# Nanobody mutations against an Aurantimonadaceae type 11 methyltransferase

Target, methyltransferase type 11 (possibly a single domain): MSGFAADWLALREPADRRARDVGLMRRASDWLAAAGQGATVVDLGCGTGSTLSAFEACRDEGTPQVRWRLVDNDPALLDAAAERARNLGVDAETRLVDLAVIDDIPLEGARLVTASALFDLASRDFISGLAERIVASGAGLHAALSYDGSTSFRPDHPLDGIVVAGFNRHQLRPKGLGAGASLGPGAARALAGALQAQGYLVELADSPWRLGPQDAALSIAHVDGMATAVAELGVLDPAELEAWRRMRVDSADRSETLVGHLDLLALPG

Starting nanobody (numbered sequentially, like the target, rather than by an antibody scheme): DVQLQASGGGSVQAGGSLRLSCVASQNIFEDYFAGWYRQVPGSQRERVALIFEDWTWYAGSVEGRFTISRDNAKNSIYLQMNNLKPEDSAVYYCRASSGPTYWGQGTQVTVSS

This is the structural model for those sequences.
Amino acid sequence: MSGFAADWLALREPADRRARDVGLMRRASDWLAAAGQGATVVDLGCGTGSTLSAFEACRDEGTPQVRWRLVDNDPALLDAAAERARNLGVDAETRLVDLAVIDDIPLEGARLVTASALFDLASRDFISGLAERIVASGAGLHAALSYDGSTSFRPDHPLDGIVVAGFNRHQLRPKGLGAGASLGPGAARALAGALQAQGYLVELADSPWRLGPQDAALSIAHVDGMATAVAELGVLDPAELEAWRRMRVDSADRSETLVGHLDLLALPG
Amino acid sequence: DVQLQASGGGSVQAGGSLRLSCVASQNIFEDYFAGWYRQVPGSQRERVALIFEDWTWYAGSVEGRFTISRDNAKNSIYLQMNNLKPEDSAVYYCRASSGPTYWGQGTQVTVSS
């Protein structure tokens, strides 16, 4: 069962790595270094440990070591993330936690909280509650790869705009992280606003997927996901949507796709 | 069990304007993709304009001349049609969808030369 989630995470990781904003990661690393040896980084929804891997690759040799607290609700993903940490020689612990229960999120001693591709699944109430926990802890927050609502293709297709609008609407349906509607493409800015209101200094940076022909497997999986979501809305006839999906799949190895994301760094003021 | 009621059709000369209205029996336009379609006898229904929140879409044949808008307080969408041409003559239908799909009754637009 967990193998499907791990397959998706492995498929996207190279594009995620290329997309992450290095500037914000380096500033987050400087924030960690300023706390000295053994500063704790809490990774929310850690998956197979892609954030840990990206951060550790970004850090200069000789900086103080950090301790990772890897948080996920999937035991198999936690096992994979722990193995990755061991292979990288990085100090890590795992915590099996349902993130929807905000009070259970283990932020004790945290210097930095990280998350990747998480907050577009979250309700406003979850965002507000998490922001309060982060502010109370005094930790910084680095949130990567929050979908920003923009998707474009080259070559284009007349239905692209309707499909993207449909996908963005589907993103607002409840996704299980907090009660009610998810913030979808608005999540990064809502999170920024919540932390700014509490006196944090917040920066956003563009972190788009730039998918070329060599990324066809990821492009196809993304197109299939969009088509599935849009089919549930009835905005296009099933035959129109299938024709769009087939064209995108058939041309993936000679197409370019740009998927907009935002990275966020928030530090106490 | 949502009902859509379209109105505002009529006859105008080329270059004229009309405004179509579609009223829903329940508050659905805030959360649904809403739009206008048109059909000429013997042809398939074609998508003219769509709206969802701040996003709008127009068919190329009407872009710049037609404007779709929404008034959530009145459970309504509108289609302002300017600089009408004889080829805009059709029965116009409003539609809303978010899984469930609802169609309004048609309203005839006739544009004479």
């Amino acid at each position: 069962m967990s193998g499907f989630a791990a397959d998706w995470l492995a498929l996207r990781e190279p594009a995620d790595r290329r997309a992450r904003d290095v500037g914000l990661m380096r500033r987050a690393s400087d924030w960690l270094a300023a706390a000295g040896q053994g500063a704790t980084v809490v990774d929310l929804g850690c998956g197979t440990g892609s954030t840990l891997s990206a951060f550790e690759a970004c850090r200069d040799e000789g900086t103080p070591q950090v301790r990772w607290r890897l948080v996920d609700n999937d035991p198999a993903l936690l096992d994979a993330a722990a193995e990755r940490a061991r292979n990288l020689g990085v100090d890590a612990e795992t915590r099996l936690v349902d993130l929807a229960v905000i009070d259970d999120i283990p932020l004790e001693g945290a210097r930095l909280v990280t998350a990747s591709a998480l907050f577009d699944l979250a309700s406003r109430d979850f965002i507000s509650g998490l922001a309060e926990r982060i502010v109370a802890s005094g930790a910084g927050l680095h949130a990567a790869l929050s979908y920003d609502g923009s998707t474009s293709f080259r070559p284009d297709h007349p239905l692209d705009g309707i499909v993207v609008a449909g996908f963005n609407r589907h993103q607002l349906r409840p996704k299980g992280l907090g009660a009610g509607a998810s913030l979808g493409p608005g999540a990064a800015r809502a999170l920024a606003g919540a932390l700014q209101a509490q006196g944090y200094l917040v920066e956003l940076a563009d972190s788009p997927w730039r998918l070329g022909p060599q990324d066809a497997a990821l492009s196809i999986a993304h197109v299939d996901g969009m088509a599935t979501a849009v089919a549930e809305l009835g905005v296009l006839d099933p035959a129109e949507l299938e024709a769009w999906r087939r064209m995108r799949v058939d041309s993936a190895d000679r197409s370019e796709t740009l998927v907009g994301h935002l990275d966020l760094l928030a530090l106490p003021g | 069990d949502v009902q859509l009621q379209a109105s505002g059709g009529g006859s105008v000369q080329a270059g004229g304007s009309l405004r179509l209205s579609c009223v829903a029996s329940q508050n659905i336009f805030e959360d649904y993709f809403a739009g206008w379609y048109r059909q000429v006898p013997g042809s398939q229904r074609e998508r003219v304009a769509l709206i969802f929140e701040d996003w709008t879409w127009y068919a190329g044949s009407v872009e710049g001349r037609f404007t779709i808008s929404r008034d959530n307080a009145k459970n309504s969408i509108y289609l302002q049609m300017n600089n009408l041409k004889p080829e805009d003559s059709a029965v116009y239908y409003c539609r809303a969808s978010s899984g469930p799909t609802y169609w309004g009754q048609g309203t005839q637009v006739t544009v004479s030369s």

Every structure and binding outcome here is computed, and none has been measured.

## Trial 1: Trp57Ile

The binder's Trp57, in CDR2, rests against Ile162 on a target helix. Introducing Trp57Ile is predicted to lower binding sharply. The variant has no reliable pose, so its contacts are unknown. Isoleucine is hydrophobic too, but may be too small to replace the broad indole ring. The starting sequence remains the working design.

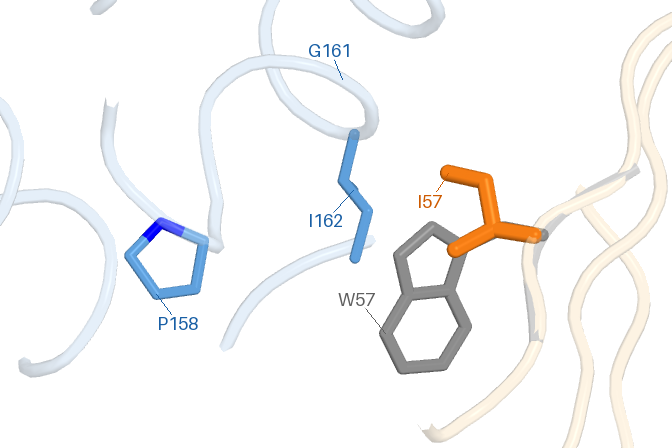
Trp57Ile laid onto the earlier pose, with the old side chain gray, the new one orange, and target Pro158, Gly161 and Ile162 blue. Dashes in these pictures mark polar contacts in a single prediction; some don't hold up in repeat predictions, and the text doesn't count them.

## Trial 2: Phe52Tyr, Trp55Gly, Ser97Ala, Ser98Leu

In CDR2, Phe52 contacts the target's Arg169 and Leu172, and Trp55 covers Ile162 and Ala165. In CDR3, Ser97 hydrogen-bonds to the Gly234 backbone, while the Ser98 backbone bonds to Arg173 and Leu233. Predicted binding after these four mutations is greatly reduced, and they are dropped. No dependable pose emerges. Losing the ring at 55 is a plausible cause, though no mutation is isolated.

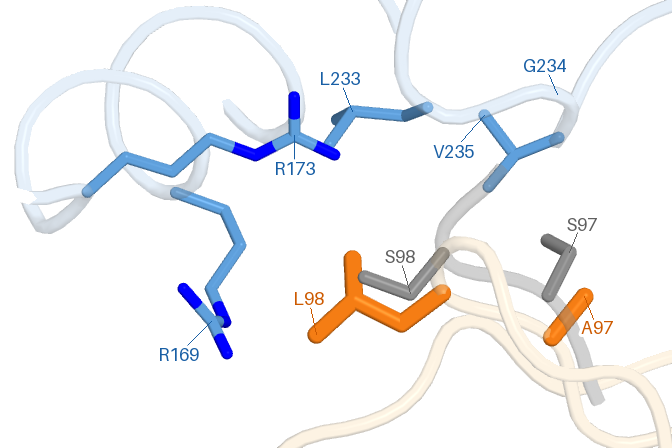
Ser97Ala and Ser98Leu with target Arg169, Arg173 and Leu233 to Val235.

## Trial 3: Ser97Ala

This mutation removes the hydroxyl from Ser97, the binder residue hydrogen-bonded to the target's Gly234 backbone. Relative to the working design, modelled binding is about the same. Ala97 only grazes Leu233, Gly234 and Val235, suggesting that the hydrogen bond contributes little. The working design keeps serine.

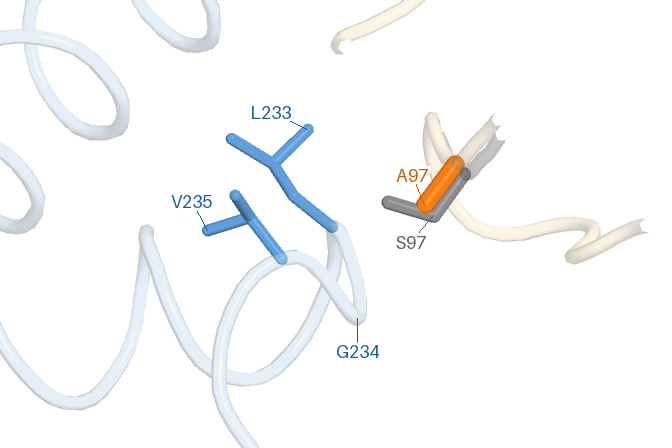
Ser97Ala beside target Leu233, Gly234 and Val235.

## Trial 4: Phe33Leu

The binder's Phe33, in CDR1, reaches from the target's helical Ala165, Gly166 and Arg169 to Val235 in a loop. Phe33Leu appears strongly unfavorable to predicted binding and is discarded. The variant cannot be placed with confidence. A flat ring probably bridges helix and loop in a way that a smaller, branched side chain cannot.

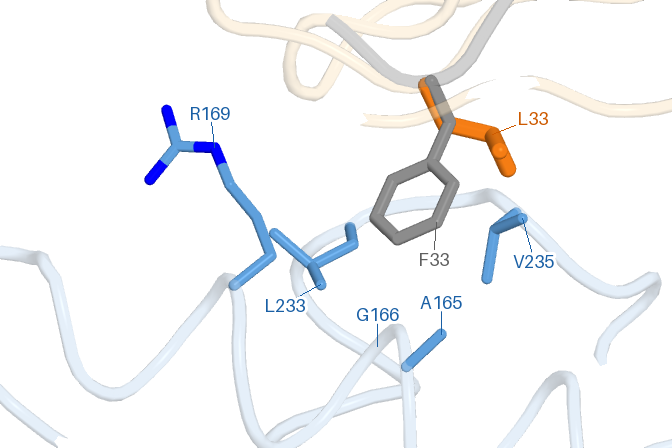
Phe33Leu laid onto the earlier pose, with target Ala165, Gly166, Arg169 and Val235.

## Trial 5: Ser97Phe

A large ring replaces the binder's Ser97, which bonds to the target backbone at Gly234. Introducing Ser97Phe is expected to weaken binding severely, so serine stays. Phe97 does lie against Gly234 and Val235. Since alanine is tolerated, bulk is a likelier problem than the lost hydrogen bond: the ring may crowd this loop.

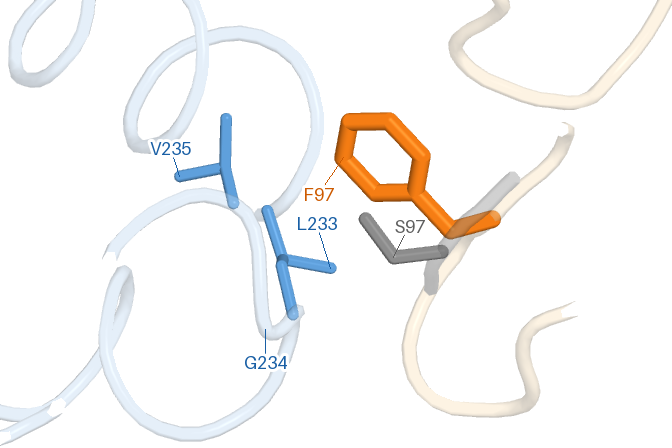
Ser97Phe next to target Leu233, Gly234 and Val235.

## Trial 6: Asp31Tyr, Phe33Tyr, Phe52Leu, Ser97Asn

The backbone of Asp31, in CDR1, hydrogen-bonds to the target's Arg169. Phe33 bridges the helix and Val235, Phe52 meets Arg169 and Leu172, and Ser97 bonds to Gly234. Computed binding after the four mutations falls steeply, and none is kept. There is no credible pose to inspect. A hydroxyl at 33 or a larger residue at 97 might fit poorly, but the blame cannot be assigned.

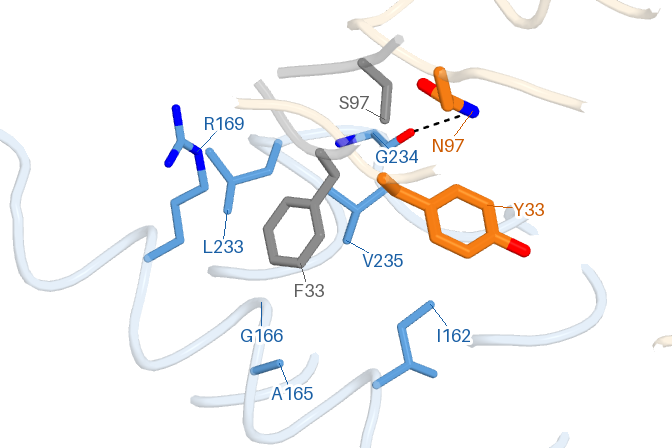
Phe33Tyr and Ser97Asn with target Ile162, Ala165, Arg169, Gly234 and Val235.

## Trial 7: Trp55Phe, Thr56Ile, Ser97Ala, Ser98Leu

The binder's Trp55 covers Ile162 and Ala165, while neighboring Thr56 has no consistent target contact. Ser97 bonds to Gly234, and the Ser98 backbone to Arg173 and Leu233. Relative to the working design, predicted binding improves, and all four mutations are carried forward.

Phe55 keeps the tryptophan's partners and adds Gly161, where the absence of a side chain lets a ring approach the helix closely. Ile56 stays clear of the target, and Ala97 brushes the loop. Leu98 gives up the backbone bonds and lies along Arg169, whose side chain has a nonpolar stem. Elsewhere, Trp57 gains a hydrogen bond to the Pro158 backbone, and Asp31 loses its bond to Arg169. Better nonpolar packing may explain the gain, though no single mutation can be credited.

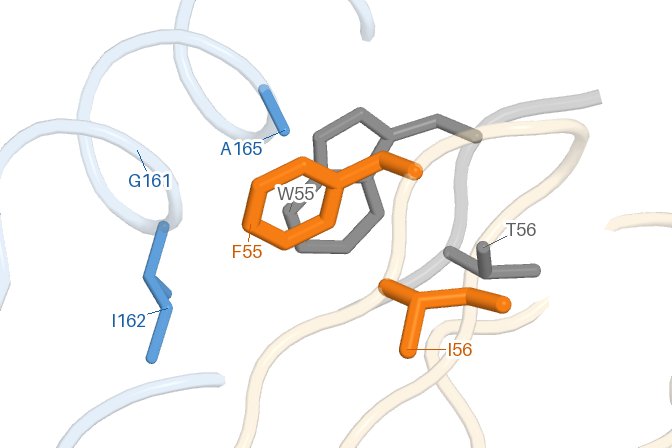
Trp55Phe and Thr56Ile with target Gly161, Ile162 and Ala165.

## Trial 8: Phe33Ser, Leu50Phe, Trp57Gln, Leu98Asp

Phe33 spans the target's helix and loop, Leu50 in CDR2 touches Ile162, Trp57 engages Ile162 and Pro158, and Leu98 leans on Arg169. Together, the mutations seem unfavorable to modelled binding and are rejected.

Ser33 retains only Val235, which Phe50 now reaches along with Ile162. Gln57 still meets Ile162 but loses the Pro158 bond. Asp98 forms a salt bridge with Arg169 and a backbone bond to Arg173, and the binder's Tyr37 bonds to Asp237. These polar gains apparently fail to offset the loss of the rings at 33 and 57.

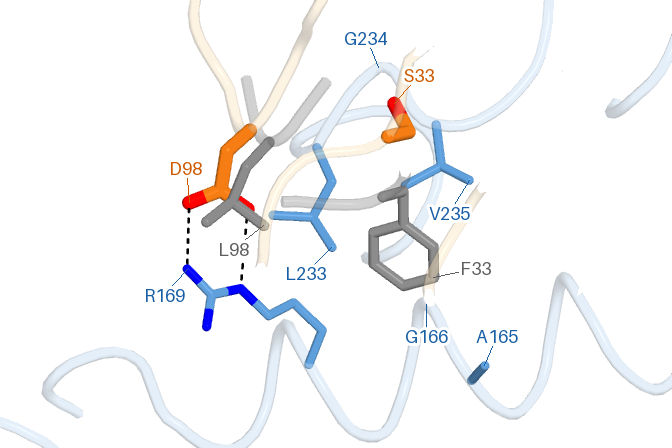
Phe33Ser and Leu98Asp with target Ala165, Gly166, Arg169 and Val235.

## Trial 9: Asp54Thr

The binder's Asp54, in CDR2, makes no lasting contact with the target. Introducing Asp54Thr is predicted to leave binding essentially intact. Thr54 makes none either, which probably explains why removing the charge matters so little. The mutation is not adopted.

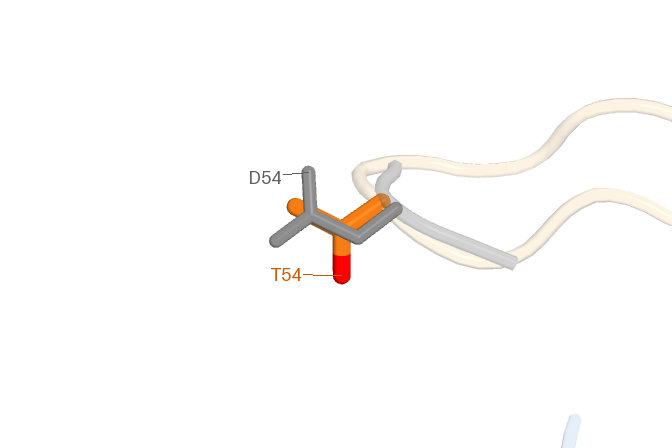
Asp54Thr, with no target residue close enough to draw.

## Trial 10: Trp57Ile

This mutation returns in the current working design, where Trp57 both covers the target's Ile162 and bonds to the Pro158 backbone. Predicted binding after Trp57Ile is reduced, and tryptophan stays. Ile57 keeps the Ile162 contact but has no side-chain donor for Pro158. The binder's Phe33 also shifts from Ala165 and Arg169 toward Ile162. Isoleucine fares poorly in both backgrounds, suggesting that the ring's size matters as well as its hydrogen bond.

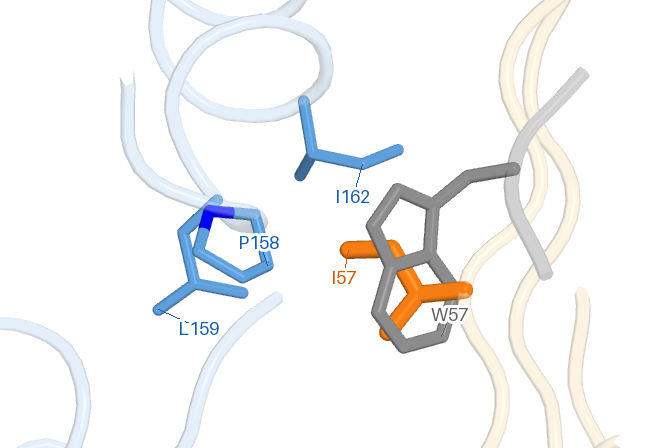
Trp57Ile with target Pro158, Leu159 and Ile162.

## Trial 11: Phe33Asn

A polar amide replaces the binder's Phe33, which contacts Ala165, Gly166, Arg169 and Val235. Against the working design, computed binding deteriorates drastically, so phenylalanine is retained. No trustworthy pose results. As with leucine, the side chain is probably too small for this site, and burying an amide would add a further cost.

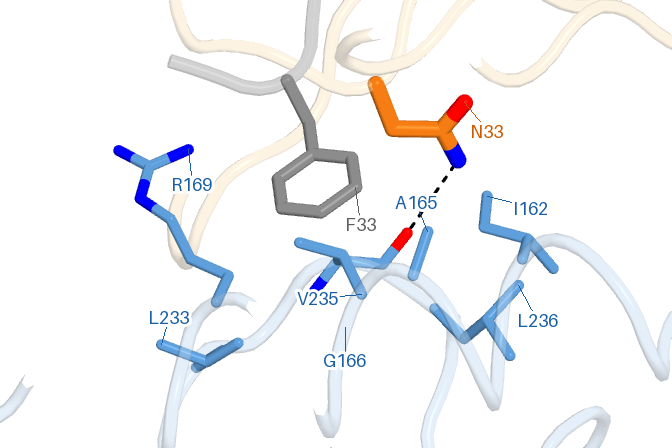
Phe33Asn among target Ile162, Ala165, Gly166, Arg169 and Val235.

## Trial 12: Phe55Gly

The binder's Phe55 lies over the target's Gly161, Ile162 and Ala165. Phe55Gly looks highly unfavorable to predicted binding and is dropped. The complex has no well-defined pose. Glycine removes the nonpolar cover from this stretch of helix and may also loosen CDR2, supporting the suspicion raised in trial 2.

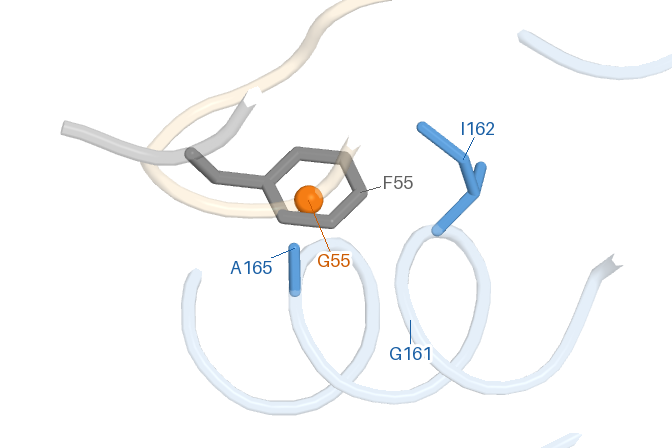
Phe55Gly with target Gly161, Ile162 and Ala165.

## Trial 13: Leu50Tyr

The binder's Leu50 sits against the target's Ile162. Introducing Leu50Tyr is expected to lower binding greatly, and leucine is kept. Tyr50 still touches Ile162, but Phe33 loses Ala165, Gly166 and Arg169, while Phe52 picks up Ile162, Ala165 and Gly166. The larger residue seems to rearrange the interface, pulling Phe33 off the helix.

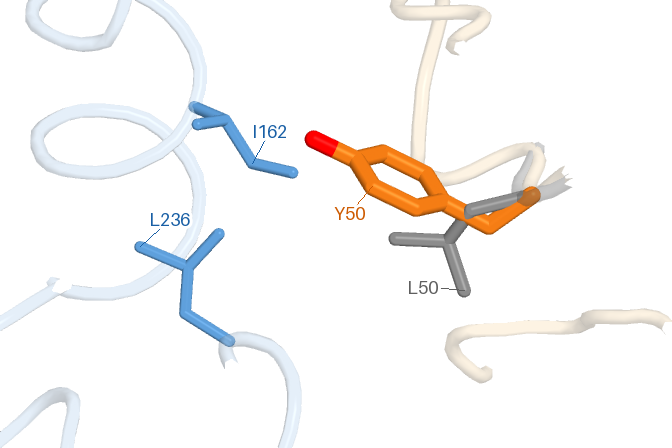
Leu50Tyr near target Ile162 and Leu236, with the old binder laid onto the new pose.

## Trial 14: Phe55Leu, Trp57Ile, Ala97Gly, Leu98Ser

Phe55 covers the target's Gly161, Ile162 and Ala165, and Trp57 meets Ile162 and Pro158. Ala97 skims Leu233 to Val235, and Leu98 rests on Arg169. Modelled binding after these mutations is much reduced, leaving the working design unchanged.

Leu55 no longer reaches Ala165, Ile57 loses the Pro158 bond, and Gly97 only brushes Leu233. Ser98 hydrogen-bonds to Arg169, which Phe33 no longer touches. Trp57Ile is already costly alone, and shrinking the other side chains probably thins the packing further.

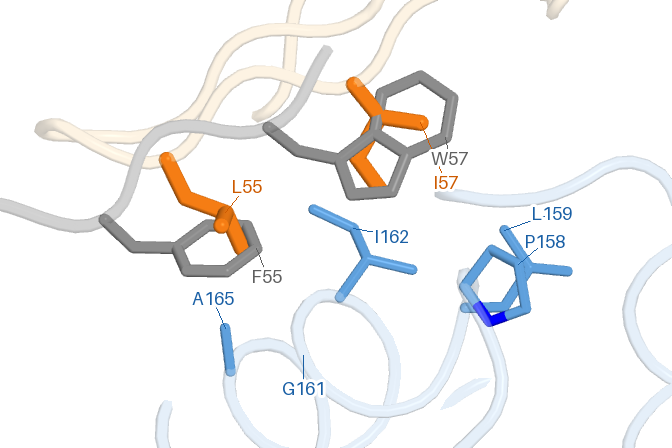
Phe55Leu and Trp57Ile with target Pro158, Gly161, Ile162 and Ala165.

## Trial 15: Phe52Leu

In the working design, the binder's Phe52 lies against the target's Arg169. With Phe52Leu, predicted binding improves, and the mutation is carried forward. Leu52 keeps that contact, Asp31 regains its backbone bond to Arg169, and Phe33 no longer touches the arginine. The smaller side chain may give Arg169 room to settle toward Asp31. This mutation was also part of trial 6, so the loss there likely reflects its companions or the different background.

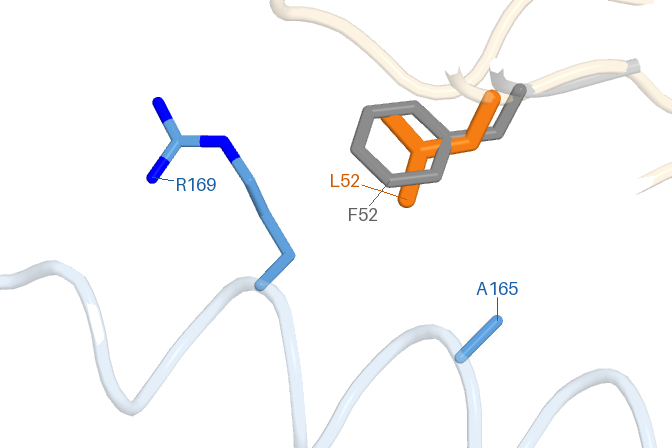
Phe52Leu with target Ala165 and Arg169.

## The resulting design

The best design overall comes from trial 15 and carries Phe52Leu, Trp55Phe, Thr56Ile, Ser97Ala and Ser98Leu. It has a confidently modelled interface and is predicted to bind far better than the starting nanobody.

Final sequence: DVQLQASGGGSVQAGGSLRLSCVASQNIFEDYFAGWYRQVPGSQRERVALILEDFIWYAGSVEGRFTISRDNAKNSIYLQMNNLKPEDSAVYYCRAALGPTYWGQGTQVTVSS

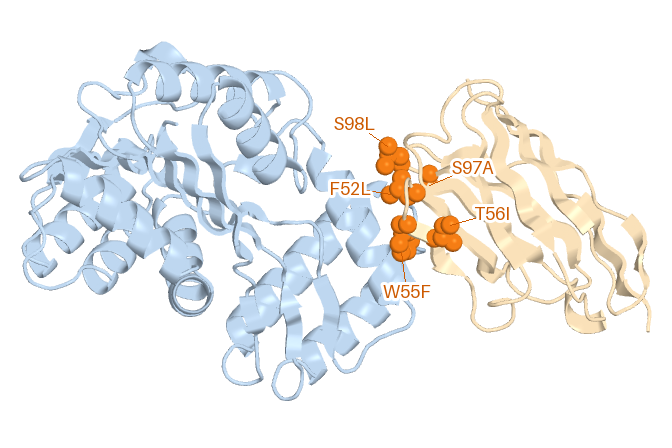
The final complex, with the target pale blue, the binder pale orange and the mutated side chains as orange spheres.

## What this target wants from a binder

The predictions favor broad nonpolar cover of the target helix from Gly161 to Arg169. Binder position 33 does best with phenylalanine, bridging Ala165 and Gly166 to Val235. Position 55 favors a ring over Gly161, Ile162 and Ala165, and position 57 favors tryptophan, which covers Ile162 and bonds to Pro158. Leucine suits position 50, against Ile162, and position 52, against Arg169. Leu98 also lies along Arg169, although its benefit is never isolated.

Position 97 favors a small residue, serine or alanine. The final model also has hydrogen bonds from the binder's Asp31, Arg95 and Gly99 to the target's Arg169, Gly234 and Leu233, respectively, and a salt bridge from framework Arg47 to Glu240. Positions 54 and 56 make no steady contact.

The predictions argue against shrinking the rings at 33 and 57, stripping 55 to glycine, placing bulky aromatics at 50 or 97, and trading nonpolar cover for new polar contacts.